The binder covers a largely helical surface of a calponin-homology (CH) domain-containing protein from Acari. Its two helices lie across nonpolar and aromatic side chains, neighbouring loops and several charged residues.

Target sequence: MPLNVAEAKAMLLRWAKAKTQEYDNVNIENFSSSWNDGLAFCALIHHHLPDAFDYATLDPANKKENFDLAFITAEQRLGVTPLLATEDMLLTDKPDWKCVFTYVQSLYHKLIAIEPK

Starting binder: SELRRAYRRAAREAFRRFARARRRSGRRGDSGEELHERFAAVAADVFDALMERFGPSLVASLRRHAR

Backbone model:
């Protein structure tokens, strides 16, 4: 793995973990299995847009609903291109980390612009 | 900024590549596992292209916001 890639991966992961540290059922440690029930995406978005939906009603067992909520909210509210399809995420407990990283990077570019001071 | 607009255009092109891969797999009747493997190949190419072009700016932005 090129040095620049490893640094970017570690730093983006740290950012995502910091933004979701107070969210139930979320513990971001990687760009694969940590995202496999959709709640990490929901929490990351909700942290930045707390009135977009009610996080407390979400259940890790409702994977399809969680992915749909996250991807639709990100597209509608932030204009983030939906690189990930819910159907693809549901096929495995260990999604491809490069796909997830690329999508989270897309979220980062939009979310960092609206972070408070 | 022009850099963020360039990234957005690249991400839309990546989306089109993934969408094409999904359509081709559906026409072939690929299993879910076969579709996942094709996505991994497309993801590797997309990832390499995006990191080559935008990786340094991502790191710089993350460093500014980590202090």
């Amino acid at each position: 793995m090129p040095l620049n890639v490893a640094e970017a991966k570690a730093m983006l992961l740290r950012w995502a973990k910091a933004k979701t540290q107070e969210y139930d059922n979320v513990n971001i440690e990687n760009f694969s299995s940590s995202w496999n029930d959709g709640l990490a995406f929901c929490a990351l978005i909700h942290h930045h847009l707390p009135d977009a939906f009610d996080y407390a009603t979400l259940d890790p067992a409702n994977k399809k609903e969680n992915f749909d909520l996250a991807f639709i909210t990100a597209e509608q509210r932030l204009g983030v291109t939906p690189l990930l399809a819910t159907e693809d995420m549901l096929l495995t407990d260990k999604p491809d980390w490069k796909c997830v990283f690329t999508y989270v990077q897309s979220l980062y570019h939009k979310l960092i612009a609206i972070e408070p001071k | 900024s022009e850099l963020r607009r360039a990234y957005r255009r690249a991400a839309r092109e990546a989306f089109r590549r993934f969408a094409r891969a999904r359509r081709r797999s559906g026409r072939r009747g690929d299993s879910g596992e076969e579709l996942h493997e094709r996505f991994a190949a497309v993801a590797a190419d997309v990832f390499d292209a995006l990191m080559e072009r935008f990786g340094p700016s991502l790191v710089a932005s993350l460093r500014r916001h980590a202090r």

All structures and outcomes here are computed, and none has been confirmed by experiment. Each step changes the binder, beginning from the running best.

## Step 1: R63->I

Binder R63 forms a salt bridge with target E7 and rests against M11. With R63->I in place, the binder is predicted to underperform the running best. The variant cannot be placed reliably, but isoleucine has no charge to pair with E7, a likely cost.

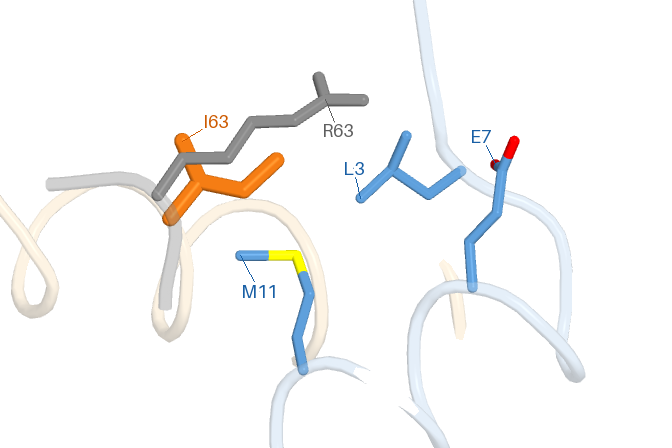
R63->I near target L3, E7 and M11, with the old side chain gray, the new one orange and target residues blue. The close-ups each come from a single predicted structure, whose polar contacts are dashed; the text follows the consensus of the predictions, so the two can differ.

## Step 2: M51->L

Binder M51 lies against target V5 and F101. As far as predicted binding goes, M51->L is detrimental. No dependable bound structure emerges; the shorter, branched leucine may lack the reach this nonpolar patch needs.

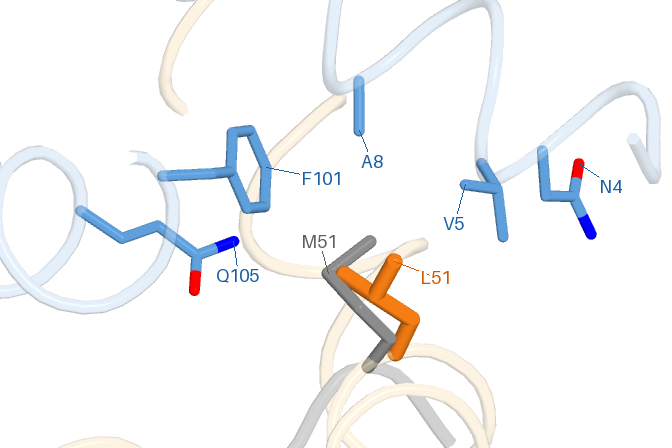
M51->L beside target V5, A8 and F101.

## Step 3: G26->R + A43->V

Binder G26 has no consistent partner, while A43 touches target C99. Against the target, the variant is predicted to perform better than the running best, and both changes carry forward. R26 forms a salt bridge with target E87, V43 meets K98 and C99, and binder L58 gains target F101. The new charge pair may help, though neither change is tested alone.

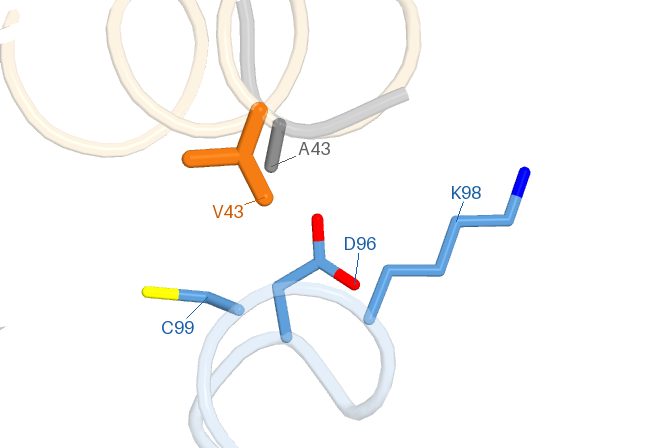
A43->V beside target D96, K98 and C99.

## Step 4: L58->T

Binder L58 sits among target F101, Q105 and Y108. The bottom line on L58->T is much poorer predicted binding. Its placement is uncertain, but small, polar threonine probably covers these aromatic rings poorly.

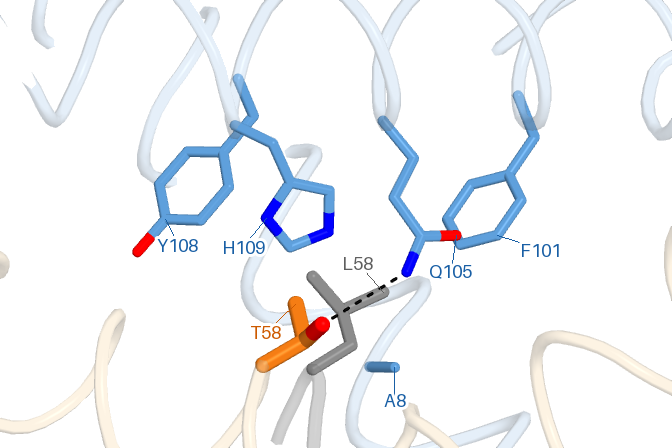
L58->T among target F101, Q105 and Y108.

## Step 5: R22->F + L35->M

Binder R22 forms a salt bridge with target D88, and L35 grazes D88 and L91. For this variant, we'd expect binding to be far weaker than the running best's. The complex is not modelled with confidence. Losing the charge pair is a plausible cause, although L35->M may contribute.

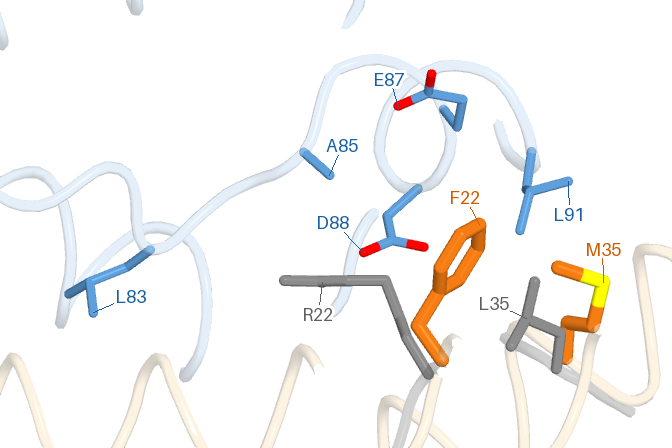
R22->F + L35->M near target L83, D88 and L91.

## Step 6: R8->E + F39->L

Binder R8 sits near the likewise positive target K110, and F39 touches C99. The pair appears to improve modelled binding, and both changes are kept. E8 now lies against target K110, and L39 against D88. Relief of charge repulsion is a likely reason, though the smaller side chain at 39 could also help.

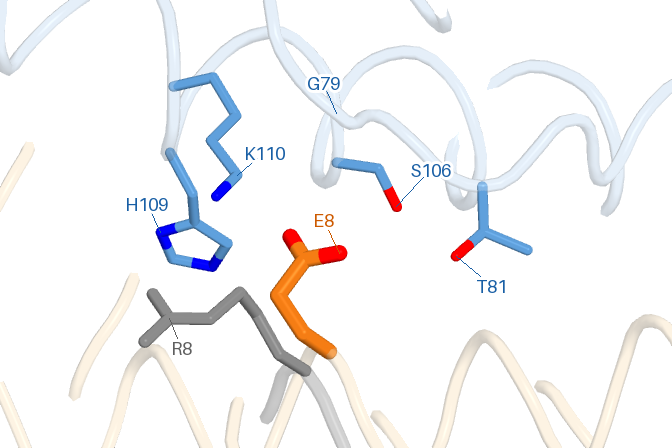
R8->E near target S106, H109 and K110.

## Step 7: A44->D + S61->Y

Binder A44 brushes target K98, while S61 nestles against Y108 with side-chain and backbone hydrogen bonds. With both changes in place, the binder is predicted to fall far short of the running best. No trustworthy arrangement shows why. Tyrosine may crowd target Y108, or aspartate may destabilize the binder's second helix.

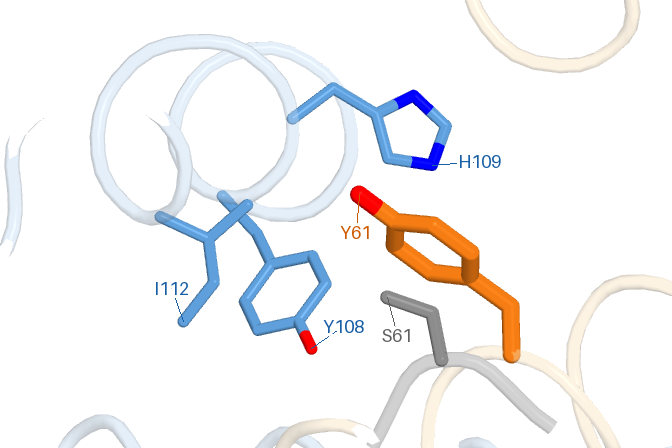
S61->Y beside target Y108, H109 and I112.

## Step 8: M51->F + S61->H

Binder M51 contacts target V5 and F101, and S61 hydrogen-bonds to Y108. For predicted binding, the pair is neutral and is not kept. F51 adds target W97 and K98, while H61 retains a hydrogen bond to Y108 but loses the backbone one. Gains and losses may cancel, or both changes may simply be tolerated.

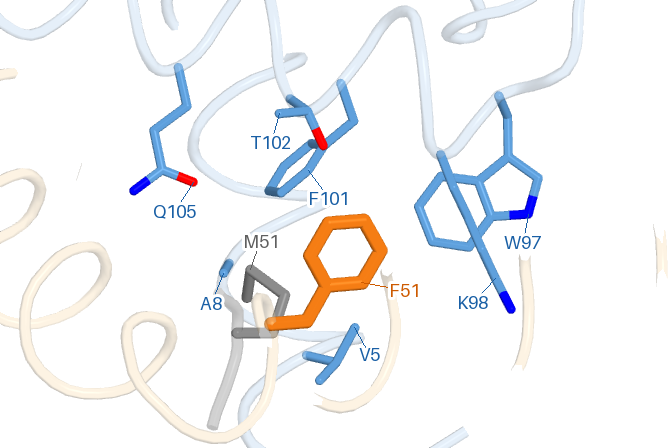
M51->F among target V5, W97, K98 and F101.

## Step 9: R12->E + D48->H

Binder R12 and D48 only skim target T81 and K98, respectively. The variant is predicted to perform on par with the running best, which stands. E12 still skims T81 and H48 has no lasting partner, suggesting that both positions are peripheral.

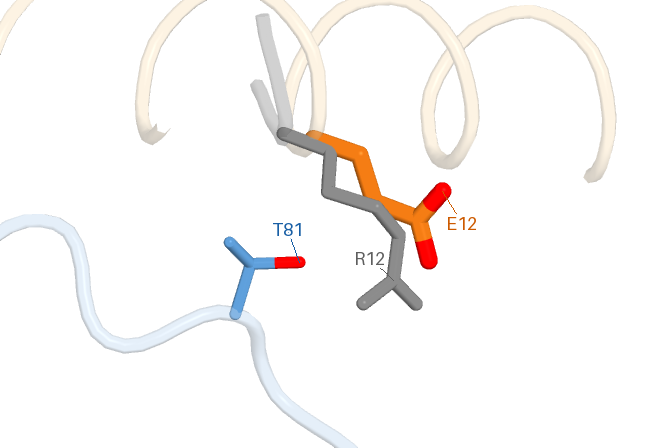
R12->E near target T81.

## Step 10: Y7->D

Binder Y7 lies along target Q105, S106 and H109, hydrogen-bonding to S106 and the T102 backbone. The net prediction for Y7->D is much poorer binding. D7 reaches only target H109, with which it forms a hydrogen bond, and binder L58 loses target F101. A short carboxylate apparently cannot replace the ring's broad coverage.

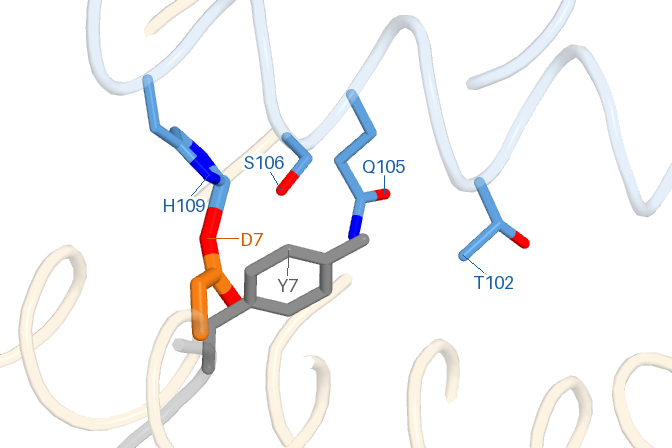
Y7->D beside target T102, Q105, S106 and H109.

## Step 11: V43->G

Binder V43 presses against target K98 and C99. For V43->G, we'd expect binding to be far stronger than the running best's, and the change carries forward. G43 hardly meets either residue, but binder F18, L35 and A40 gain target C99, L91 and D96, respectively. F18 leaves target L83, and binder Y7 loses its bond to T102. Removing the side chain may let the helices settle closer, which would suggest that step 3 gained despite its valine.

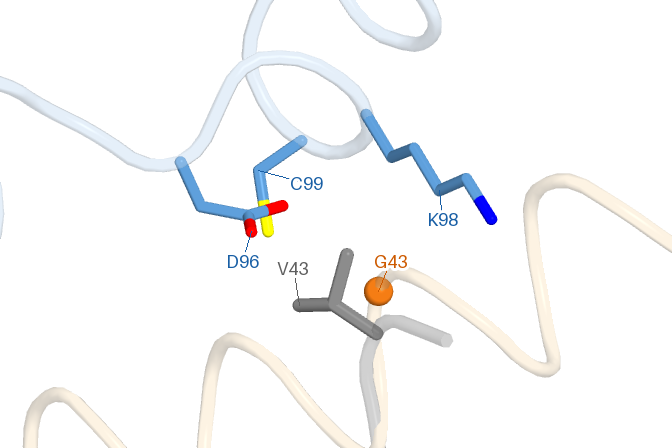
V43->G beside target D96, K98 and C99.

## Step 12: E8->S + L62->D

Binder E8 now forms a salt bridge with target K110, and L62 nests among M11, L12, W15 and Y108. The pair appears to impair modelled binding severely. S8 hydrogen-bonds to K110, whereas D62 retains only M11, and binder S61 loses its backbone bond to target Y108. Putting a charge in a hydrophobic pocket is probably the larger cost.

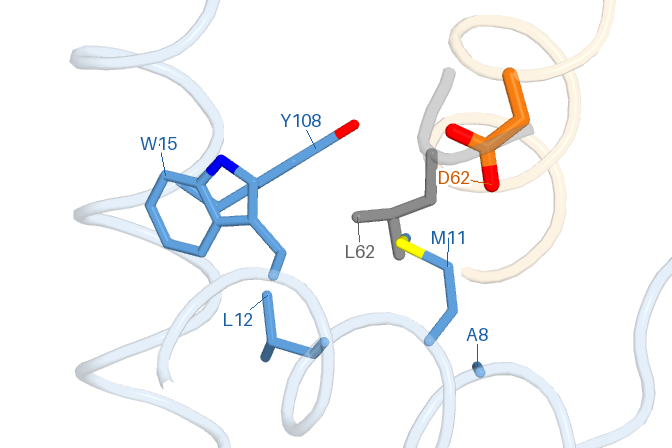
L62->D among target M11, L12, W15 and Y108.

## Step 13: R4->V

Binder R4 makes only glancing contact with target H109. With R4->V in place, the binder is predicted to match the running best, so R4 stays. V4 just reaches target H109 and K110, probably too lightly to matter.

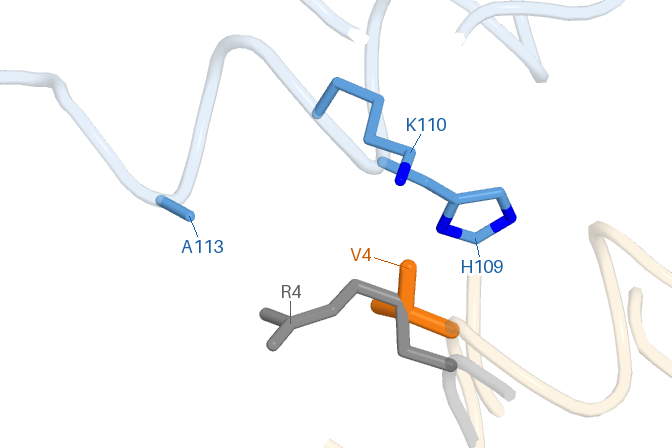
R4->V near target H109, K110 and A113.

## Step 14: H36->F

Binder H36 rests on target loop residue P95. In terms of computed binding, H36->F is neutral and is set aside. F36 spreads over target T92, P95 and D96, but this mostly polar loop may offer little reward for a nonpolar ring.

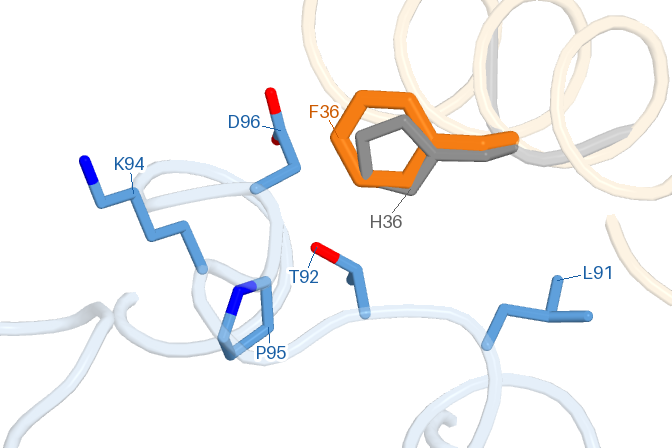
H36->F beside target T92, P95 and D96.

## Step 15: E8->D + A11->L

Binder E8 pairs with target K110, and A11 lightly touches T81 and L83. The variant is expected to perform about as well as the running best, which is retained. D8 loses the salt bridge, L11 meets target S106, and binder Y7 loses its hydrogen bond there. New packing may offset those losses, or avoiding repulsion from K110 may be enough.

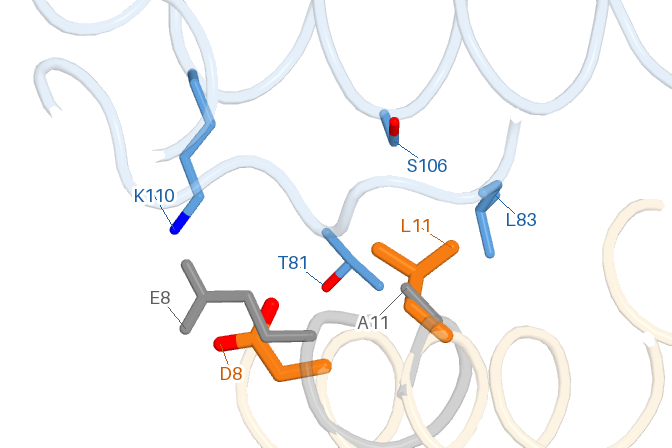
E8->D + A11->L near target T81, L83, S106 and K110.

## Step 16: A44->Y + L62->F

Binder A44 grazes target K98, while L62 fills the pocket of M11, L12, W15 and Y108. The bottom line on this pair is poorer predicted binding. Y44 leans on K98, and F62 gains target A8, F101 and Q105 but loses W15. Binder Y7 also loses target Q105 and S106, so the added bulk may shift the binder's seating.

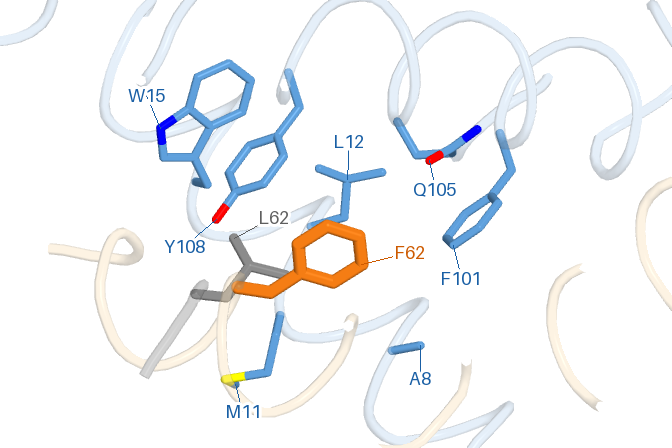
L62->F among target M11, L12, W15, F101 and Y108.

## Step 17: L39->R + S61->V

Binder L39 touches target D88, and S61 hydrogen-bonds to Y108. For this variant, we'd expect far weaker binding than the running best's. R39 gains a salt bridge with D88, but V61 loses the hydrogen bonds and only brushes target Y108 and I112. That loss may dominate, although arginine could also disturb binder R22, which gives up its bond to the target L83 backbone.

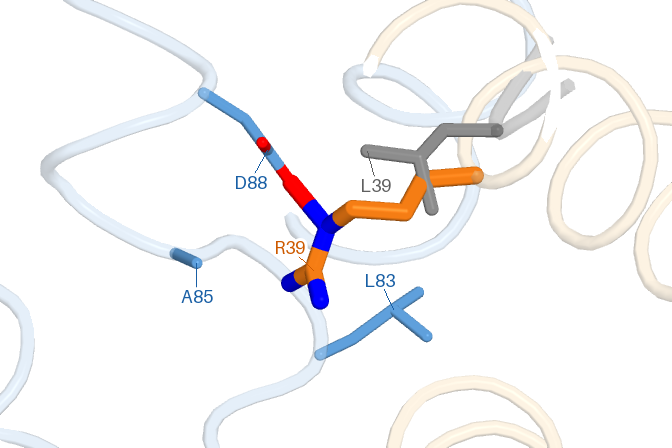
L39->R near target L83, A85 and D88.

## The best design and what the target wants

The overall best is the step 11 design, predicted to bind far better than the start. Its net changes are R8->E + G26->R + F39->L + A43->G.

Final binder: SELRRAYERAAREAFRRFARARRRSRRRGDSGEELHERLAAVGADVFDALMERFGPSLVASLRRHAR

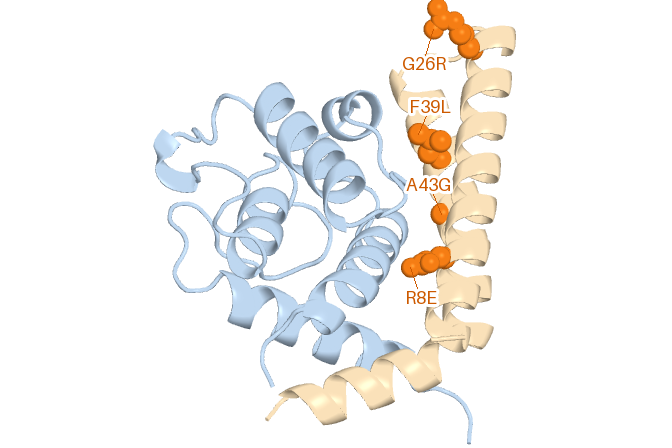
The final complex, with the target pale blue, the binder pale orange and side chains that differ from the start as orange spheres.

The predictions favor nonpolar side chains of fitting size on the binder's second helix: L58 against target F101 and Y108, L62 in the pocket beside W15, and methionine or possibly phenylalanine at 51. Binder F47 also covers this surface but is never varied. Glycine is preferred at 43, facing target K98 and C99, and tyrosine at 7, along Q105, S106 and H109.

Around this core, they favor complementary polar groups: binder R63 for target E7, R22 for D88, an acidic residue at 8 for K110, and serine or possibly histidine at 61 for Y108. Except for R63, these preferences rest on paired changes, as do those for L62, L39 and R26, whose salt bridge is not among the final contacts.

The predictions disfavor short polar replacements at binder positions 7, 58 and 62, valine at 43, and removal of the arginines at 22 and 63. The changes tried at 4, 12, 36 and 48 make little difference, and extra contacts alone do not ensure stronger predicted binding.